Student: An exposed valine on a strand of RimI, the ribosomal protein S18 acetylase from Aquimarina, lies beneath this nanobody's hydrophobic side chains. Both chains are numbered sequentially, without antibody numbering.

The target is: MIDIRRATVQDTQSISQLGATTFDEAFGHLFIQRDDLNSYLTDTFAEEKIFRSLQKEKNVYWLATEDGVPVGYAKLQLDAPSEFIDSTKVCKLQKIYFLGSHVSKGIGSRLQQLVFEKAMEHNNHYLWLSALKENVGAVKFYERNDYEIVGEHPFTIGEQKFEFWVMGKKLV

The starting binder is: EVQLVESGGGLVQAGGSLRLFCAASGFTFSKDIMAWLRQAPGKRREWVALISDRGIPMYADSVKDRFTISRDNAKNTVSLQMNSLKPEDTAIYFCARLDSDEGPLWGQGTQVTVSS

Here is the predicted structure of the unmutated complex.
């Protein structure tokens, strides 16, 4: 049975490991230098960083479990403006990841609904995210969920430059 | 007749080591997420470790750095190396195949007992 709940600081190590593992599964094959990936994972998903992130009121996390086994997570940043969206009432869906093919089983849609409801509860008017351009499956998923491309930006990890779409969804 | 069969449990003194095995019967699990869970007397079942279909492991806080999960897709097995065992590791250990459509497939479990 898949359960989805709000995460707390008690979930720090699960989310730290999920973050590193799911990023590696989704994007690890794109790295020429494995050391660049490993450095990024170690720094970005360090337990101390995740612990601090979970304590911030503007950060909302969810944890997905299958019969108690952690299989996915999501992170929403409340009040996170984008240069590509003309509004100050904007939330950012910063992370949404699952192990293996769990996304294709409706878990992604369940999390999207919770994210949408939280953004509406917080009286925000837009939800936005960055999606890797090469991740055509994710881009199509977001388009089916009423996001549209509103801009783009690069992001550099180690010696590699990755290209992202900025995608936005009007909530009201 | 699809099943998972655990083996390798037993009695061991604190600080010792054991290696558990899980073998699939009636199917091949090379594309599945595999996990170990445990249930101590009077406690709820808790997850211990998982290994993704790409071979990336994850561990519960209580066993990280002491336990190692691995998979051998050619032999259709998953193993759990347990080092530096503590009395609180005493439990029935279950192997599971995770499947988001049908839920997990469970083995019958193998007993691990750690004496002080």
């Amino acid at each position: 049975m898949i359960d989805i709940r709000r995460a707390t600081v008690q979930d720090t190590q699960s989310i730290s490991q999920l973050g590193a593992t799911t990023f590696d599964e989704a994007f690890g094959h794109l790295f020429i230098q494995r050391d660049d990936l490993n450095s990024y994972l170690t720094d970005t998903f360090a337990e101390e960083k995740i612990f601090r992130s979970l304590q911030k009121e503007k950060n909302v996390y969810w944890l997905a479990t299958e019969d108690g086994v952690p299989v996915g997570y999501a992170k929403l940043q409340l009040d996170a403006p984008s240069e590509f969206i003309d509004s100050t009432k904007v939330c950012k869906l910063q992370k949404i990841y699952f192990l293996g093919s769990h996304v294709s089983k409706g878990i992604g849609s369940r999390l999207q609904q919770l994210v949408f409801e939280k953004a509406m509860e917080h009286n925000n008017h837009y939800l936005w995210l960055s999606a890797l351009k090469e991740n055509v499956g994710a881009v199509k998923f977001y388009e089916r969920n009423d996001y549209e491309i509103v801009g783009e930006h690069p992001f550099t990890i180690g010696e590699q430059k990755f290209e992202f779409w900025v995608m936005g969804k009007k909530l009201v | 007749e699809v099943q998972l069969v655990e083996s390798g449990g037993g009695l061991v003194q604190a600080g010792g080591s054991l290696r558990l095995f899980c073998a699939a019967s009636g199917f091949t699990f090379s594309k599945d997420i595999m996990a170990w869970l445990r249930q101590a007397p009077g406690k709820r079942r808790e997850w211990v470790a998982l290994i993704s279909d790409r071979g990336i492991p994850m561990y519960a806080d209580s066993v990280k750095d002491r336990f190692t999960i691995s998979r051998d897709n050619a032999k259709n097995t998953v193993s759990l190396q347990m080092n530096s065992l503590k009395p609180e590791d005493t439990a029935i250990y279950f192997c599971a195949r995770l499947d988001s459509d049908e839920g997990p497939l469970w083995g019958q479990g193998t007993q691990v007992t750690v004496s002080s």

Tutor: That valine is target V69. All structures and binding changes here are computed, not measured. Each candidate mutates the parent sequence, the best binder so far.

Student: Are S to D at position 100 and E to K at 102 likely to harm binding? Binder S100 touches target H102 and K105; binder E102 has no steady partner.

Tutor: Yes, likely harmful. No reliable pose emerges to explain why.

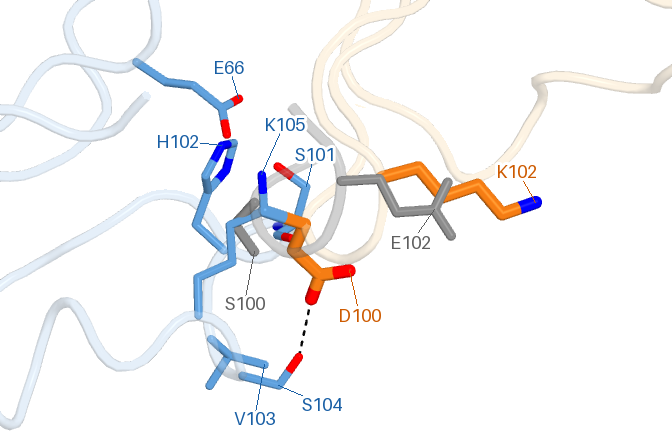
S to D at 100 and E to K at 102 near target H102 and K105, with old side chains gray, new ones orange and target residues blue. Only one of the repeated predictions is pictured each time, with dashes for its possible hydrogen bonds; the text counts only contacts that most of the models share.

Student: Do I to K at 33, L to I at 50 and Y to F at 59 tighten or loosen the complex? The first two touch target L99, position 50 also V69, and the backbone at 59 bonds to Q17.

Tutor: They greatly loosen the modelled complex. The pose is uncertain, but lysine may suit that hydrophobic patch poorly.

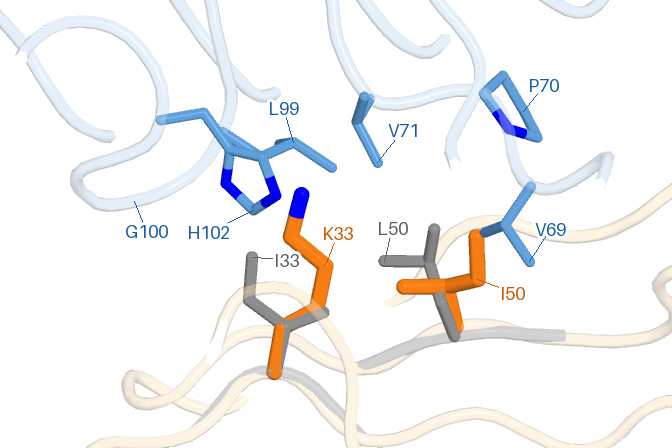
I to K at 33 and L to I at 50, overlaid on the parent pose near target V69 and L99.

Student: Might R to Y at 54 with Y to D at 59 bind more poorly? The old residues hydrogen-bond to target E25's backbone and Q17, respectively.

Tutor: Yes, poorer binding is expected, with no dependable structure to assign blame.

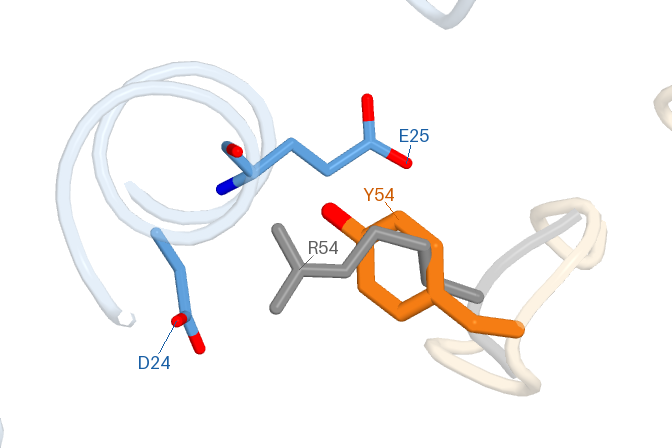
R to Y at 54, overlaid on the parent pose near target D24 and E25.

Student: Are L to P at 50, I to V at 56, L to Y at 98 and S to D at 100 harmful? Their target contacts include L99, T21, V69 and K105, respectively.

Tutor: Likely so. Placement is unclear, though proline could disturb the binder's strand.

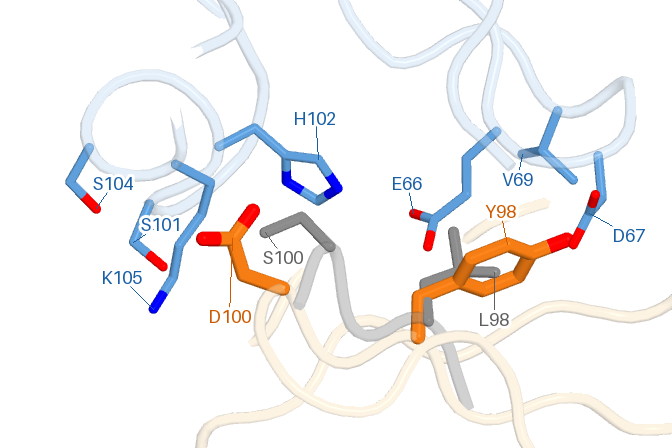
S to D at 100 and L to Y at 98, overlaid on the parent pose near target V69 and K105.

Student: Do I to R at 56 and D to S at 99 tighten or loosen things? Binder I56 rests on target T21 and D24, while D99 grazes target E66.

Tutor: They greatly tighten the modelled complex and enter the parent sequence. The pose shifts: binder R56 and R54 both form salt bridges with target D24, R56 bonds to target N38, and S99's backbone bonds to target K105. Charge pairing plausibly helps, but neither mutation is isolated.

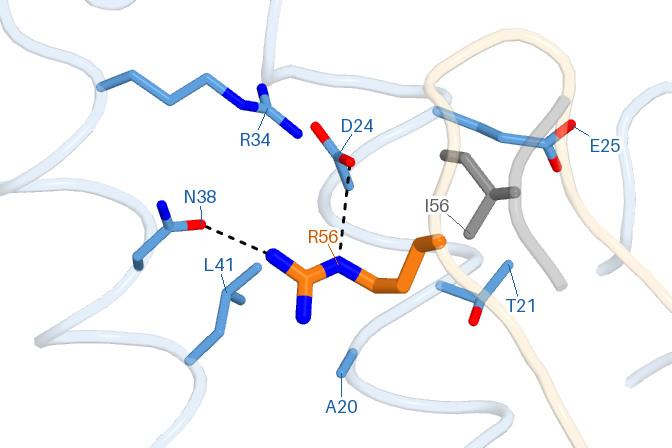
I to R at 56 near target T21, D24 and N38.

Student: Might R to Y at 54 with L to R at 98 weaken binding? Binder R54 pairs with target D24; L98 skims target S101.

Tutor: Yes, much poorer binding is expected. The geometry is unresolved, but tyrosine cannot replace that salt bridge.

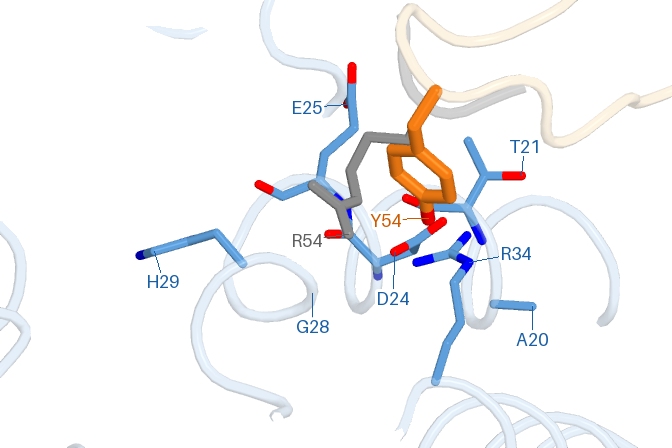
R to Y at 54, overlaid on the parent pose near target D24 and G28.

Student: Is it harmful to combine I to V at 33, R to H at 54 and 56, and M to F at 58? On the target, the isoleucine meets L99, both arginines D24, and the methionine Q17, L18, T21 and P70.

Tutor: Yes, likely very harmful. The histidines hydrogen-bond to target E25 and D24, and phenylalanine misses P70. Histidine is mostly neutral, so lost charge pairing may contribute.

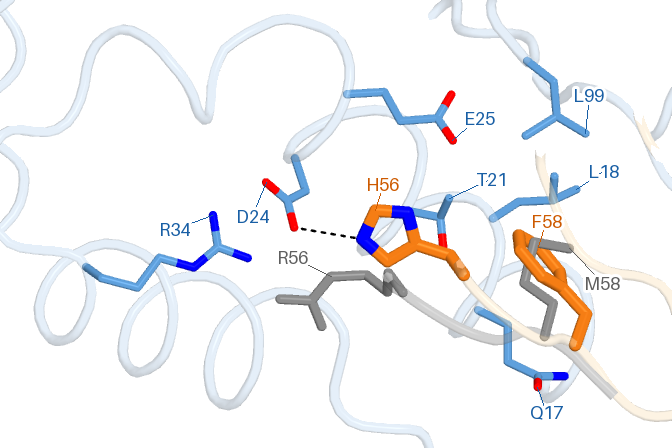
R to H at 56 and M to F at 58 near target L18, T21 and D24.

Student: Do D to A at 32 and S to T at 52 tighten or loosen the complex? Position 32 lacks a steady contact; 52 touches target E25.

Tutor: Neither; modelled binding is about unchanged, so the parent sequence stays. Alanine finds no partner, and threonine only brushes target T21 and E25.

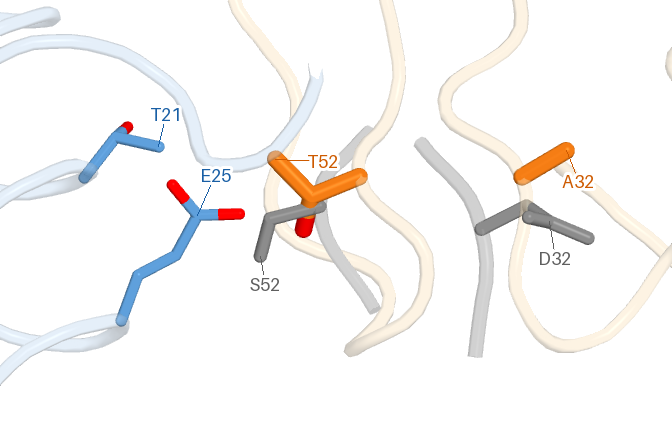
S to T at 52 and D to A at 32, with target T21 and E25.

Student: Might I to Y at 33, S to R at 52, D to P at 53 and R to Y at 56 bind more poorly? Position 33 touches target L99, 52 and 53 adjoin E25, and 56 pairs with D24.

Tutor: Yes, far poorer binding is expected. Without a trustworthy pose, crowding by larger side chains is only a guess.

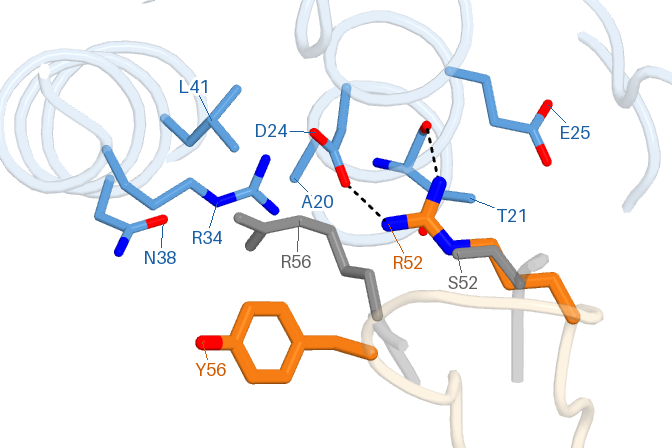
R to Y at 56 and S to R at 52 near target D24 and E25.

Student: Are I to V at 33, D to P at 53, S to A at 100 and E to K at 102 harmful? Their target neighbours are L99, E25, S101 and K105, respectively.

Tutor: No, likely beneficial, and all carry forward. Binder V33 meets target S101, and A100 keeps a backbone bond to it. Proline may relieve repulsion from target E25. Binder R56 now lies against target D24 without a salt bridge, suggesting that bridge is dispensable.

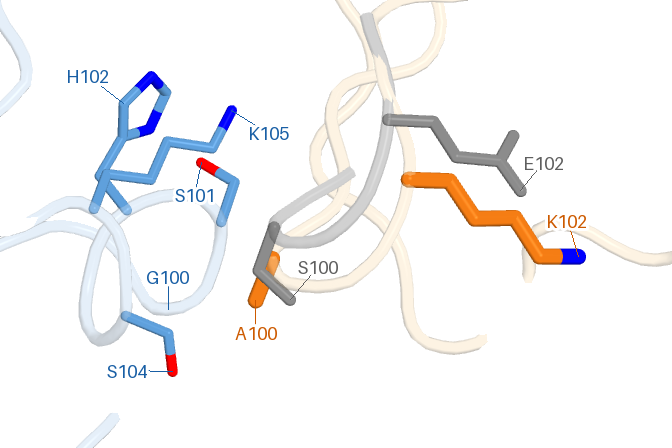
S to A at 100 and E to K at 102 near target S101 and K105.

Student: Do L to A at 50 and R to E at 56 tighten or loosen it? Binder L50 touches target L99; R56 lies along target A20, T21, D24 and L41.

Tutor: They loosen the modelled complex sharply. Glutamate pairs with target R34 but sits near acidic D24, while alanine scarcely reaches V69. Repulsion and lost packing may both matter.

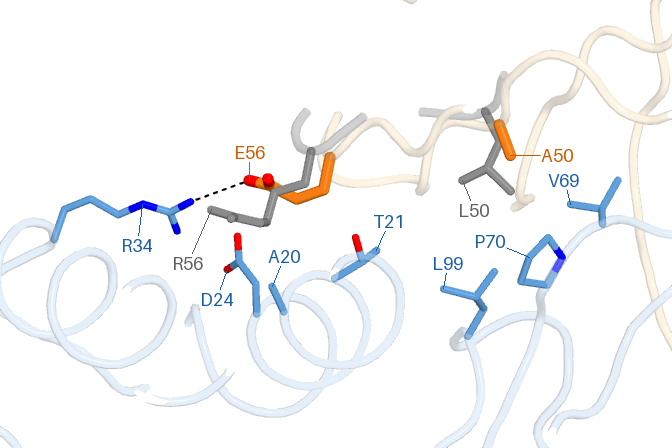
R to E at 56 and L to A at 50 near target D24, R34 and V69.

Student: Might R to A at 54, R to L at 56 and L to V at 98 weaken binding? Both arginines contact target D24, and the leucine grazes S101 and H102.

Tutor: Yes, much weaker binding is expected. No clear pose results, though losing binder R54's salt bridge is a plausible cause.

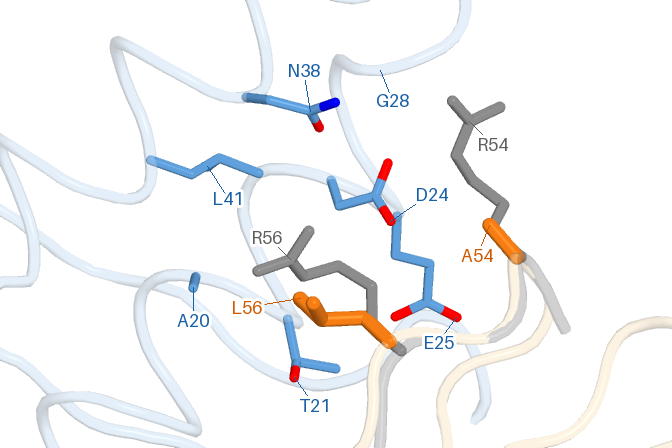
R to L at 56 and R to A at 54 near target T21 and D24.

Student: Are S to T at 52 and R to K at 56 harmful? The serine touches target E25; the arginine spans A20, T21, D24 and L41.

Tutor: Yes, likely harmful. Lysine keeps only target T21, and binder R54 loses its backbone bond to target D24. Positive charge at 56 apparently isn't enough.

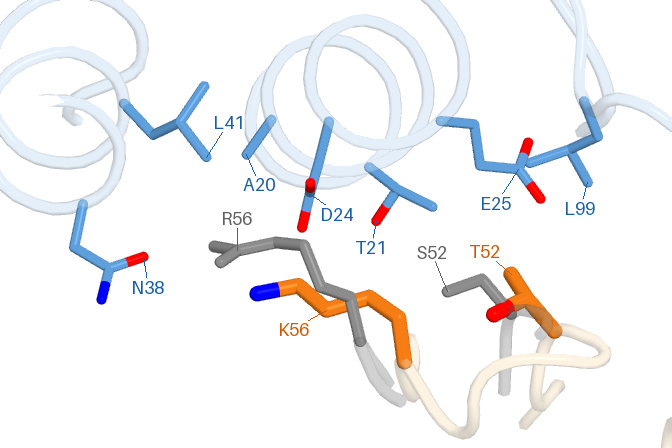
R to K at 56 and S to T at 52 near target T21 and E25.

Student: Do S to T at 52, R to L at 56 and P to T at 104 tighten or loosen the complex? The first two start with those same contacts; the proline has no steady partner.

Tutor: They tighten the modelled complex and join the parent sequence. In a shifted pose, binder T52 touches target E25, L56 covers target T21 and D24, and T104 hydrogen-bonds to target E66 and D67. Binder A35 and L37 settle onto target V69. The added bonds and packing may explain the gain.

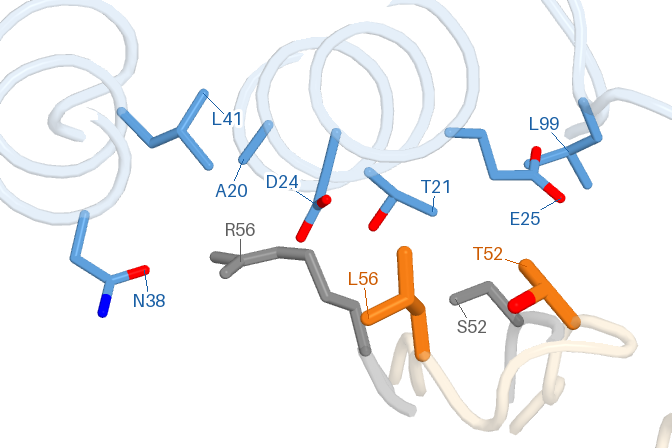
R to L at 56 and S to T at 52 near target T21, D24 and E25.

Student: Might A to S at 35, D to Y at 101 and G to Y at 103 bind more poorly? The alanine touches target V69, the aspartate pairs with K105, and the glycine skims E66.

Tutor: Yes, far poorer binding is expected. The pose moves, with binder Y101 against target F98, L99 and I107, and Y103 on target V69. That apparently cannot repay losing the salt bridge and the V69 contacts of binder positions 35, 37 and 50.

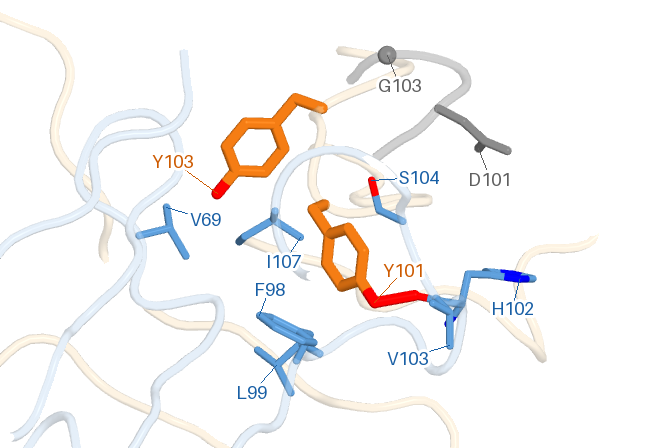
D to Y at 101 and G to Y at 103 near target V69 and L99, with the parent overlaid on the new pose.

Student: Are V to I at 33, T to S at 52, M to F at 58 and L to T at 98 harmful? Their target contacts include L99, E25, L18 and V69, respectively.

Tutor: Yes, likely very harmful, with no convincing pose. The first two restore starting residues, so suspicion falls tentatively on 58 and 98.

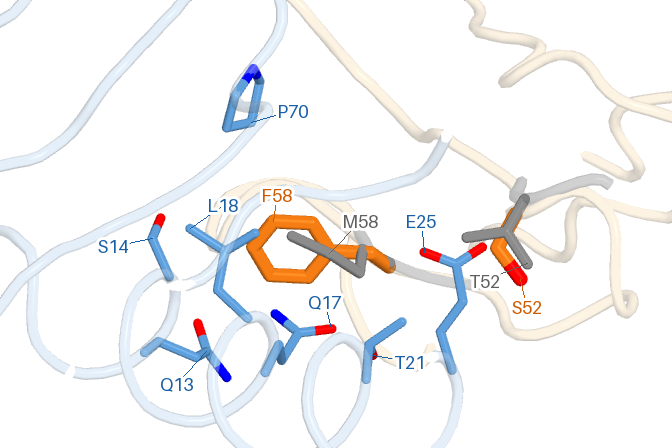
M to F at 58 and T to S at 52 near target L18, T21 and E25.

Student: Which candidate is best overall?

Tutor: The one carrying V33, T52, P53, L56, S99, A100, K102 and T104, predicted to bind far better than the start.

Its sequence is: EVQLVESGGGLVQAGGSLRLFCAASGFTFSKDVMAWLRQAPGKRREWVALITPRGLPMYADSVKDRFTISRDNAKNTVSLQMNSLKPEDTAIYFCARLSADKGTLWGQGTQVTVSS

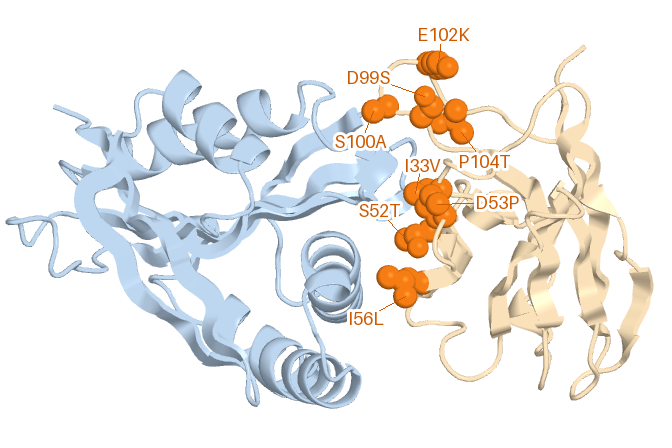
The final complex, with the target pale blue, the binder pale orange and mutated side chains as orange spheres.

Student: What does this target want from a binder?

Tutor: The predictions favor hydrophobic cover over target V69 and L99, from binder V33, A35, L37, W47, L50 and L98. Along the target helix bearing T21, they favor flexible methionine at 58, leucine or arginine at 56, and arginine at 54 to pair with target D24. Polar partners complete the interface: binder T104 for target E66 and D67, D101 for target K105, and D61 and K64 for target Q13 and E47.

They disfavor replacing binder R54 or L50, acids at 56 or 100, and aromatics at 58, 101 or 103. Since the mutations come in groups, each single-position preference remains an inference.